Side-chain swaps in an antibody Fv against a peptidyl-prolyl cis-trans isomerase

The surface that the Fv covered on its target, a peptidyl-prolyl cis-trans isomerase, comprised several β-strands, adjoining loops and short helices. It mixed acidic and basic side chains with small nonpolar patches. All structures and binding outcomes were computed, and none was measured.

Target sequence: MAGRVEAGAVVTIAYELRDADGALLDDEGASVAYLHGGHGGLFPKVEAALEGAGVGHELTLTLEPEDAFGDYDATLLRVESRDAFPEVLTEGMRFEGVPGDETQEGDGRIYTVTGIADEQVVVDGNHPLAGERLWFRCRVTDVRPATADEIRHGHAHGEHAPEDEAQDVDDDRR

Starting design: VH: QVQLKQSDAELVKPGASVKISCKASGYDFDLYLMHWVKQKPEQGLDWIGYIDAGWDSIKYNEKFKDKVTLTADKSSSTASMHLNSLTSEDSAVYFCKREYAGDDYWGQGTTLTVSS VL: DILMTQSHKFMSTSVGDRVSITCKASQDVINSVAWYQQKPGRSPKVLIYSASYRYTGVPDRFTGSGSGTDFTLTISNVQSEDLTDYFCQQDFNNTLTFGVGTKLELK

Predicted starting complex, target first:
């Protein structure tokens, strides 16, 4: 009852996520609210380490690829015919599925062009941080019971989900 | 290059107090926890606690909370451990250590000898 | 508190052999385990972190394995310089707990 991190709680954290070189991967002062209990709102290793914590609790963790965005999968690195791609093509362009595979809608992955040659294009379907070790630091800033709607939907709602909707204020004081 | 340089060995009498320092260089002191660890001769390692200079927080192993006070000076990138009311049980090597994303750095150790 | 239990304080081996040192955590620590080597008069030296990742510069004869509660450090092709002390450590929730250590001795 007294604001402990447990299944069925919405937990708000201030956090930092950095790569192995120390580069910040999210905005400075980042904060997120998530529904605790394995709903996918936060890395499972972090959720496990926060279990039972109260407001003010701090945590630092190393996240290996298996704890974060997964191992790099070399089978998602494809070499394809240049002819399957638009005439204007640059490294970093992204495509849903592998261009030229008209028999399927694709595998639902986004492929990024990482190499261009006269007859071939290299595309990569991995998450940009696949295979990367990450550093995570957080402080619990709030713990509250989830609402019935949040439980039913499997995720947190409201203020600490994006603030953009909460910032639309009609001020008719003139 | 990350380095943790600890203060020199100490020989002190029972009942005294001592401060052991750990000067960090080669990284942003505010981003990482500084842990302190005790090792008595031919024994295992005992975790004392940590200080997070960036978030101004300290956590003590309950076993040491009445013996030890941890501090940090951000301007000099120096973590310090104060031990009070020394007894022969406090004779040990004391290490500072830092951890970040699988990297692990230890100070050289500071030998404390409490002798009558 | 999370206890880290190393069941053998001493283990005997021969140069060239393979030895495995085990460590059991009192609760699930996922992969938050490191293995250290310590020679007399020196600071501990990390060998393995996150259960199975070899630290930079550590010879490939050192291998870590396990997850959850059961962890193993394996030394293949034991060298004479490997005949020293080994500790496991957990750091799952910002606390550090160490095993009591295993001294690897010549048979």
């Amino acid at each position: 009852m007294a604001g402990r991190v447990e299944a069925g709680a919405v937990v708000t954290i201030a956090y930092e996520l950095r790569d192995a070189d120390g580069a910040l991967l999210d905005d400075e002062g980042a904060s997120v609210a998530y529904l605790h209990g394995g709903h996918g709102g936060l890395f499972p290793k972090v959720e496990a380490a926060l279990e039972g914590a109260g407001v003010g609790h701090e945590l630092t963790l190393t996240l290996e690829p298996e704890d974060a965005f997964g191992d790099y999968d070399a089978t998602l690195l494809r070499v394809e015919s240049r002819d399957a791609f638009p005439e204007v093509l640059t490294e970093g362009m992204r495509f849903e599925g592998v261009p030229g595979d008209e028999t399927q809608e694709g595998d639902g992955r986004i492929y990024t062009v990482t190499g261009i040659a006269d007859e071939q294009v290299v595309v990569d379907g991995n998450h940009p941080l696949a295979g990367e070790r990450l550093w995570f630091r957080c402080r619990v800033t709030d713990v509250r019971p989830a609402t019935a709607d949040e439980i039913r939907h499997g995720h947190a709602h409201g203020e600490h989900a994006p603030e953009d909707e909460a910032q639309d204020v009609d001020d008719d004081r003139r | 290059q990350v380095q943790l340089k600890q203060s020199d060995a100490e020989l002190v009498k029972p009942g005294a107090s001592v401060k052991i320092s750990c000067k960090a260089s080669g990284y942003d002191f505010d981003l990482y926890l500084m842990h302190w660890v005790k090792q008595k001769p031919e024994q295992g390692l005992d975790w004392i606690g940590y200080i997070d200079a960036g978030w101004d927080s300290i956590k003590y192993n309950e076993k040491f909370k009445d013996k030890v006070t941890l501090t940090a000076d951000k301007s000099s990138s120096t973590a310090s451990m104060h031990l009070n009311s020394l007894t022969s049980e406090d004779s040990a090597v004391y290490f500072c250590k830092r951890e970040y994303a699988g990297d692990d750095y230890w100070g050289q150790g500071t030998t404390l000898t409490v002798s009558s | 508190d999370i206890l880290m239990t190393q069941s053998h304080k001493f283990m005997s081996t021969s140069v060239g052999d393979r030895v495995s040192i085990t460590c059991k955590a009192s609760q699930d620590v996922i992969n938050s385990v490191a293995w250290y080597q310590q020679k007399p008069g020196r600071s501990p030296k990390v060998l393995i972190y996150s259960a199975s990742y070899r630290y930079t510069g550590v010879p490939d004869r050192f291998t870590g394995s396990g997850s959850g509660t059961d962890f193993t450090l394996t030394i293949s092709n034991v060298q004479s310089e490997d005949l020293t002390d080994y500790f496991c450590q957990q750091d799952f929730n910002n606390t550090l707990t160490f095993g009591v250590g295993t001294k690897l001795e010549l048979k």

Numbering runs sequentially along each chain. Binder residues are marked VH or VL, and unmarked residues belong to the target. Each round was compared with the baseline, the best design up to that point.

1. What VL I30Y/F92I did was reduce predicted binding sharply. VL Tyr30 kept the isoleucine's contact with Lys45 and added Ala48, while VL Ile92 retained Ala49 but traded Ala48 for Lys45. Farther away, VH Tyr100 and VL Asn94 lost hydrogen bonds to the target's backbone, suggesting that the pair disturbed how the whole Fv sat.

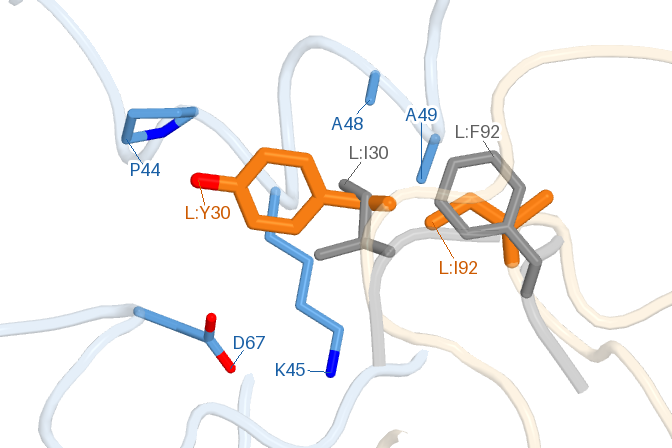
VL I30Y/F92I beside Lys45, Ala48 and Ala49, with old side chains gray, new ones orange and target residues blue. Only one of the repeated predictions is pictured each time, with dashes for its possible hydrogen bonds; the description keeps to bonds found in a majority of the models.

2. With VH L33R/G102D in place, predicted binding fell steeply. VH Leu33 had rested against Thr60; the arginine instead formed a salt bridge with Glu58 but lay near the like-charged Arg137. VH Asp102 met Thr62, which the glycine had only grazed. The pose shifted and VH Ser57 lost its hydrogen bond to Glu58, so the new salt bridge apparently came at too high a cost.

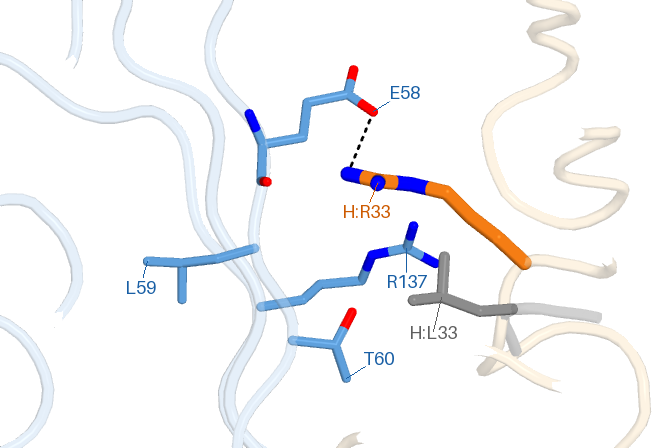
VH L33R with Glu58, Thr60 and Arg137.

3. Under VH W55Y and VL F92L, the modelled interface became much weaker. VH Trp55 had lain across Glu58, Arg137, Cys138 and Arg139, and VL Phe92 had covered Ala48 and Ala49. The variant could not be placed reliably. Both swaps shrank a nonpolar surface, and either could have been responsible.

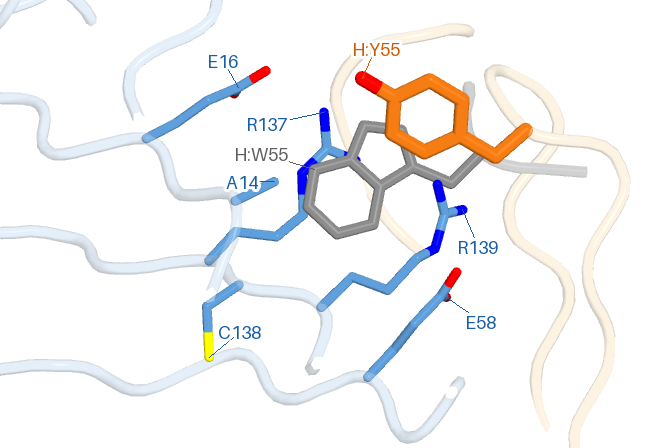
VH W55Y laid onto the earlier pose, near Glu58, Arg137, Cys138 and Arg139.

4. For VH D52N with VL F92K, predicted affinity declined greatly, and the docking was again uncertain. Asparagine removed the charge that had paired VH Asp52 with Arg137, while lysine brought a charge to the nonpolar Ala48–Ala49 patch. Any relief of repulsion between VH Asp52 and Glu58 evidently did not compensate.

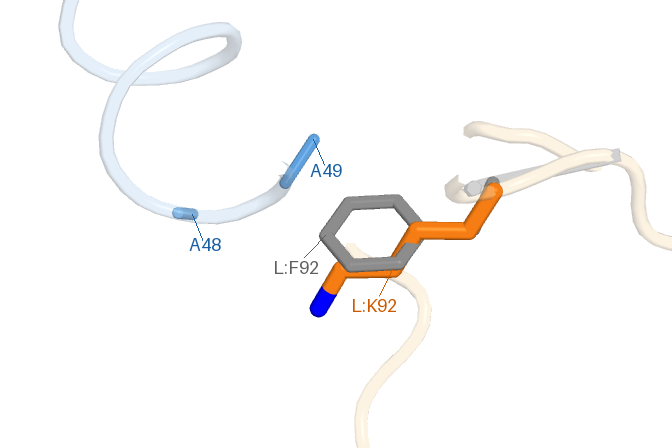
VL F92K laid onto the earlier pose, beside Ala48 and Ala49.

5. Set against the baseline, VH Y100F with VL Y53R was predicted to bind better. VL Tyr53 had touched Glu64 and hydrogen-bonded to Glu66; arginine formed salt bridges with both, a natural match for this acidic patch. VH Phe100 lacked the hydroxyl that had bonded to the Asp19 backbone and held no stable contact, while VH Glu99 gained hydrogen bonds to Thr60 and Trp135. The salt bridges were the likeliest source of the gain, although neither swap was tested alone. Both were carried forward.

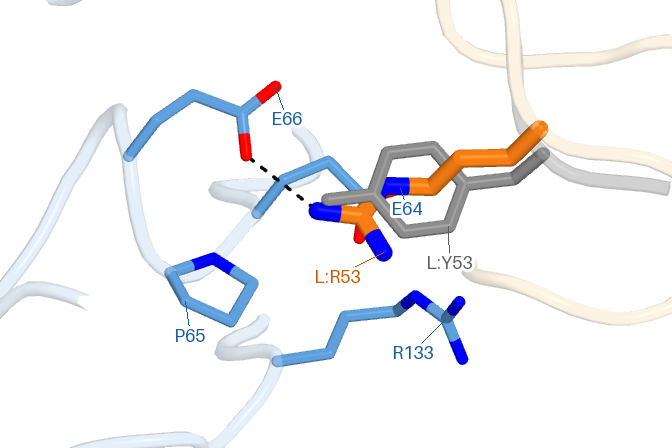
VL Y53R with Glu64, Glu66 and Arg133.

6. The effect of VL Y49E/S50D was a large loss of predicted binding, with no dependable pose. VL Tyr49, a framework residue, had lain against Arg133 and hydrogen-bonded to it, and VL Ser50 had bonded to Glu64. Placing two carboxylates near Glu64 probably caused repulsion, besides removing the ring from Arg133.

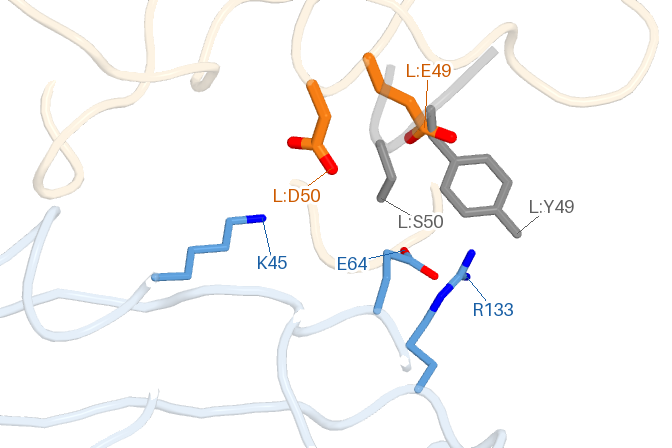
VL Y49E/S50D with Lys45, Glu64 and Arg133.

7. With VH Y50L/G102Y in place, predicted binding stayed about level, and the baseline was retained. VH Tyr50 had only brushed Glu58, and leucine made no lasting contact. VH Tyr102 leaned on Arg133, which the glycine had scarcely reached, and VH Trp55 gained a hydrogen bond to Glu16, but VH Glu99 let go of Thr60. Gains and losses may have cancelled.

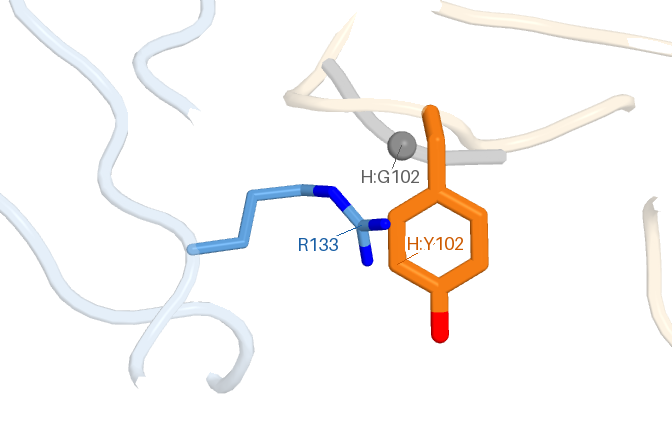
VH G102Y beside Arg133.

8. Under VH D30G/Y50F, the modelled interface was neither clearly stronger nor weaker, and the swaps were not kept. VH Gly30, like the aspartate, was at the limit of contact with Arg137, and VH Phe50 had no consistent partner. VL Asn94 lost its bond to the Glu58 backbone without evident penalty. Both swapped positions appeared peripheral.

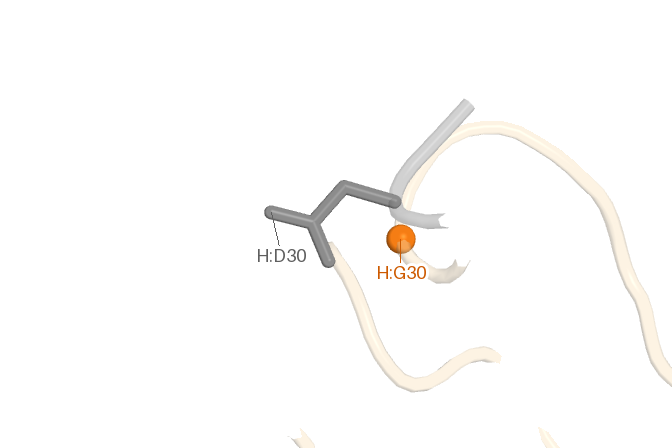
VH D30G, with no target residue close enough to be drawn.

9. For VH D52Y with VL N31Y, predicted affinity dropped far below the baseline, and no trustworthy complex emerged. The swaps removed the salt bridge from VH Asp52 to Arg137 and the amide through which VL Asn31 bonded to Lys45 and Asp67. Bulky rings were probably poor substitutes for these short polar groups.

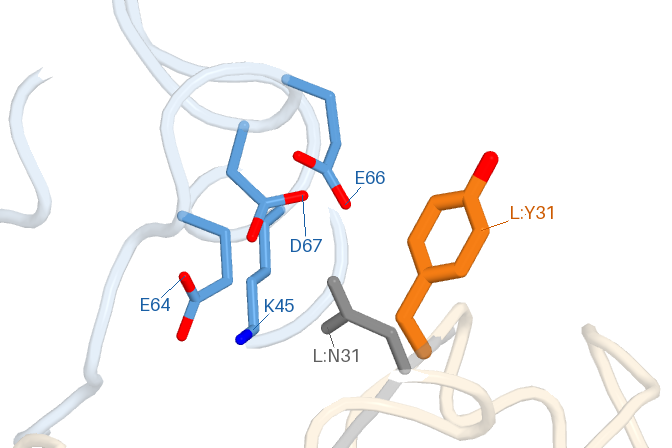
VL N31Y among Lys45, Glu64, Glu66 and Asp67.

10. Compared with the baseline, VH W55R/S57P fared far worse in predicted binding, and its placement was unresolved. Arginine put a positive charge where the indole had covered Arg137 and Arg139. Proline removed the hydroxyl that had bonded to Glu58 and may also have distorted CDR-H2.

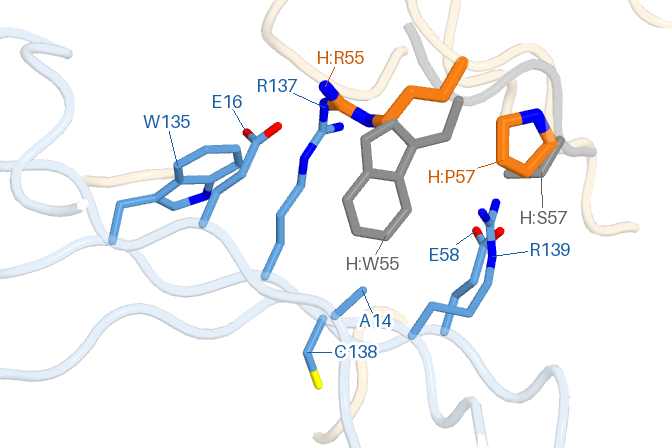
VH W55R/S57P laid onto the earlier pose, near Glu58, Arg137 and Arg139.

11. What VH W55F/E99V did was lower predicted binding, though less drastically. VH Phe55 still met Glu58 and Arg137 but no longer reached Cys138 or Arg139. VH Val99 could not make the glutamate's hydrogen bonds to Thr60 and Trp135. The shorter reach of the ring offered one explanation, consistent with the earlier replacements of VH Trp55, but the lost bonds may also have mattered.

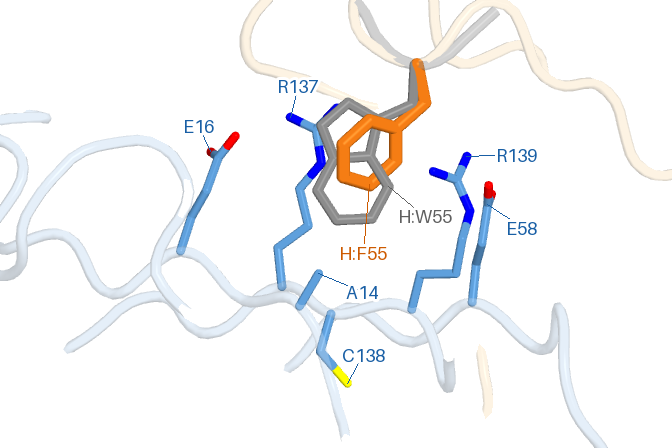
VH W55F with Glu58, Arg137, Cys138 and Arg139.

12. With VH Y32H and VL I30F in place, predicted binding rose, and both swaps entered the baseline. VL Phe30 extended the isoleucine's contact with Lys45 to Pro44 and Ala48, plausibly a better cover for this helix. VH His32 gave up the tyrosine's contact with Trp135 and VH Glu99 lost its hydrogen bonds, while VH Phe100 settled against Ala20 and Gly22 and VH Trp55 bonded to Glu16. The loss in round 1, which also put a ring at VL position 30, may therefore have reflected the tyrosine hydroxyl or the accompanying VL F92I.

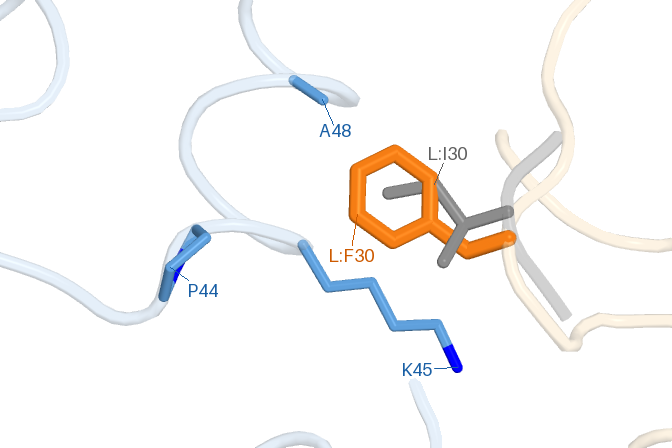
VL I30F with Pro44, Lys45 and Ala48.

13. Under VH L33W and VL Y49F, the modelled interface became stronger, and both swaps were kept. VH Leu33 had by then nearly lost touch with Thr60, whereas tryptophan spanned Glu58, Leu59 and Thr60. It probably filled space along this strand without the charge that arginine had brought in round 2. VL Phe49 stayed against Arg133 without the hydrogen bond, suggesting that the ring mattered more than the hydroxyl. Elsewhere, the backbone of VH Trp55 bonded to Arg139 and VL Phe92 reached Leu61, while VL Asn94 withdrew from Leu59 and Thr60.

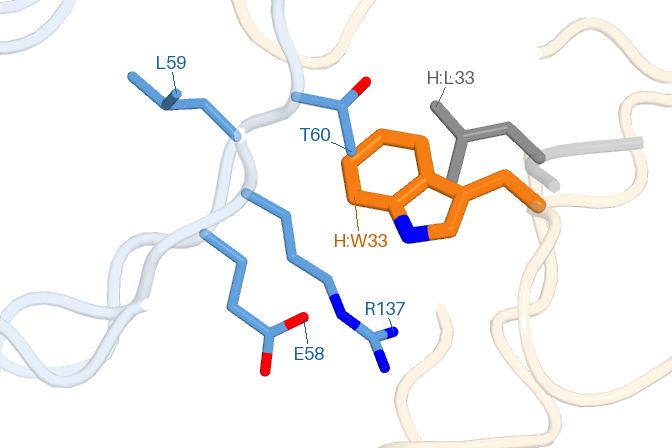
VH L33W with Glu58, Leu59, Thr60 and Arg137.

14. For VH F100P with VL F30L, predicted affinity declined severely, leaving the pose in doubt. VH Phe100 had nestled among Arg18, Ala20, Gly22 and Trp135, and VL Phe30 against Lys45 and Ala48. Because an aliphatic residue had served at VL position 30 before, the proline, which removed a ring and constrained CDR-H3, was the likelier cause.

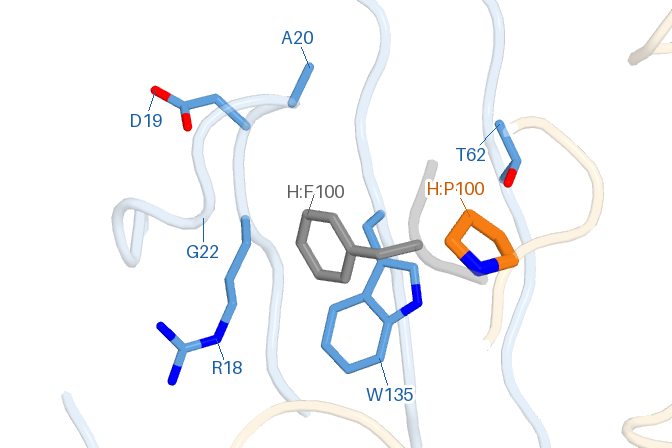
VH F100P laid onto the earlier pose, near Arg18, Ala20, Gly22 and Trp135.

15. Relative to the baseline, VH S57R with VL N94R was predicted to bind far worse, and no convincing arrangement was found. VH Ser57 had hydrogen-bonded to Glu58, and VL Asn94 to His57 and the Glu58 backbone. Despite the nearby acid, two long cations probably could not reproduce these close-range bonds.

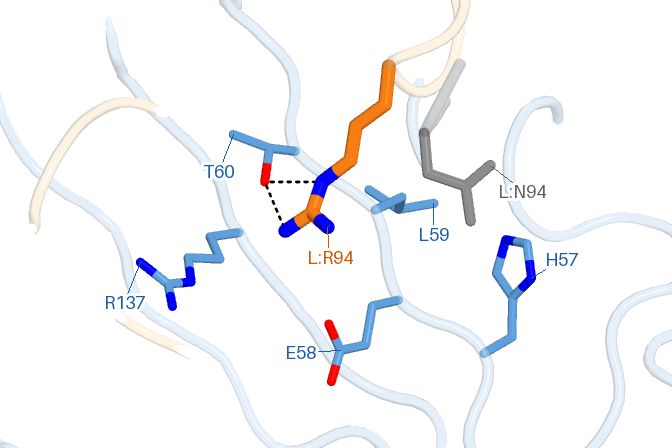
VL N94R with His57, Glu58 and Arg137.

16. The effect of VH Y50P with VL S32T was to reduce predicted binding. VL Ser32 had hydrogen-bonded to Lys45, whereas threonine only skimmed Lys45 and Leu61, and VL Phe92 also lost contact with Lys45. VH Pro50 had no stable partner, like the leucine and phenylalanine tolerated there earlier. The lost bond or backbone strain from proline could each explain the decline.

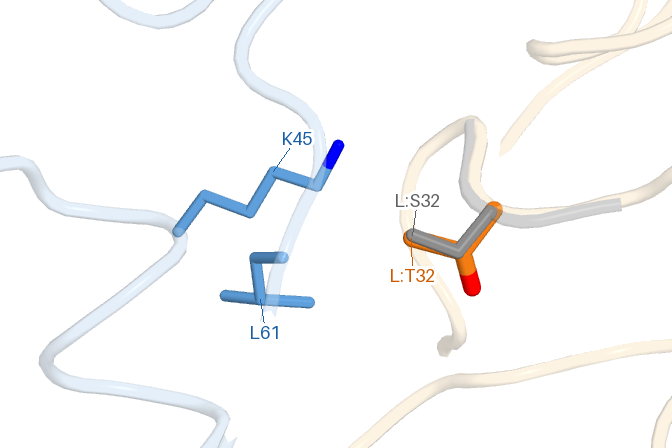
VL S32T with Lys45 and Leu61.

The best design was that of round 13, carrying VH Y32H/L33W/Y100F and VL I30F/Y49F/Y53R. Its modelled interface was confident, and it was predicted to bind far better than the starting design.

Final design: VH: QVQLKQSDAELVKPGASVKISCKASGYDFDLHWMHWVKQKPEQGLDWIGYIDAGWDSIKYNEKFKDKVTLTADKSSSTASMHLNSLTSEDSAVYFCKREFAGDDYWGQGTTLTVSS VL: DILMTQSHKFMSTSVGDRVSITCKASQDVFNSVAWYQQKPGRSPKVLIFSASRRYTGVPDRFTGSGSGTDFTLTISNVQSEDLTDYFCQQDFNNTLTFGVGTKLELK

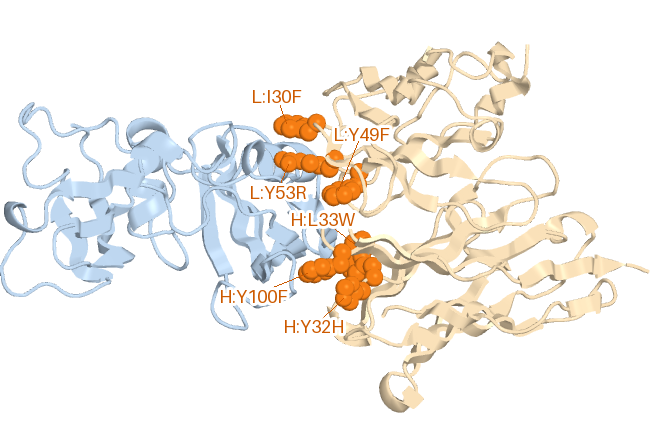
The final complex, with the target pale blue, the binder pale orange and side chains that differ from the start as orange spheres.

Because swaps were always paired, the preferences of single positions remained inferences. The predictions favored aromatic cover across the site: VH Trp55 over Arg137–Arg139, VH Trp33 along Glu58–Thr60, VH Phe100 between Ala20 and Trp135, VL Phe30 and VL Phe92 on the helix bearing Lys45 and Ala48, and VL Phe49 against Arg133. They favored charge where it met an opposite partner, as with VL Arg53 at Glu64 and Glu66, and VH Asp52 at Arg137. Short polar side chains suited the remaining anchors: VL Asn31 and VL Ser32 at Lys45, VL Ser50 at Glu64, and VH Ser57 and VL Asn94 around Glu58. The predictions disfavored replacing VH Trp55 or VL Phe92, adding acids near Glu64 or arginines around Glu58 and Arg137, enlarging the short hydrogen-bonding residues, and introducing proline into the VH binding loops.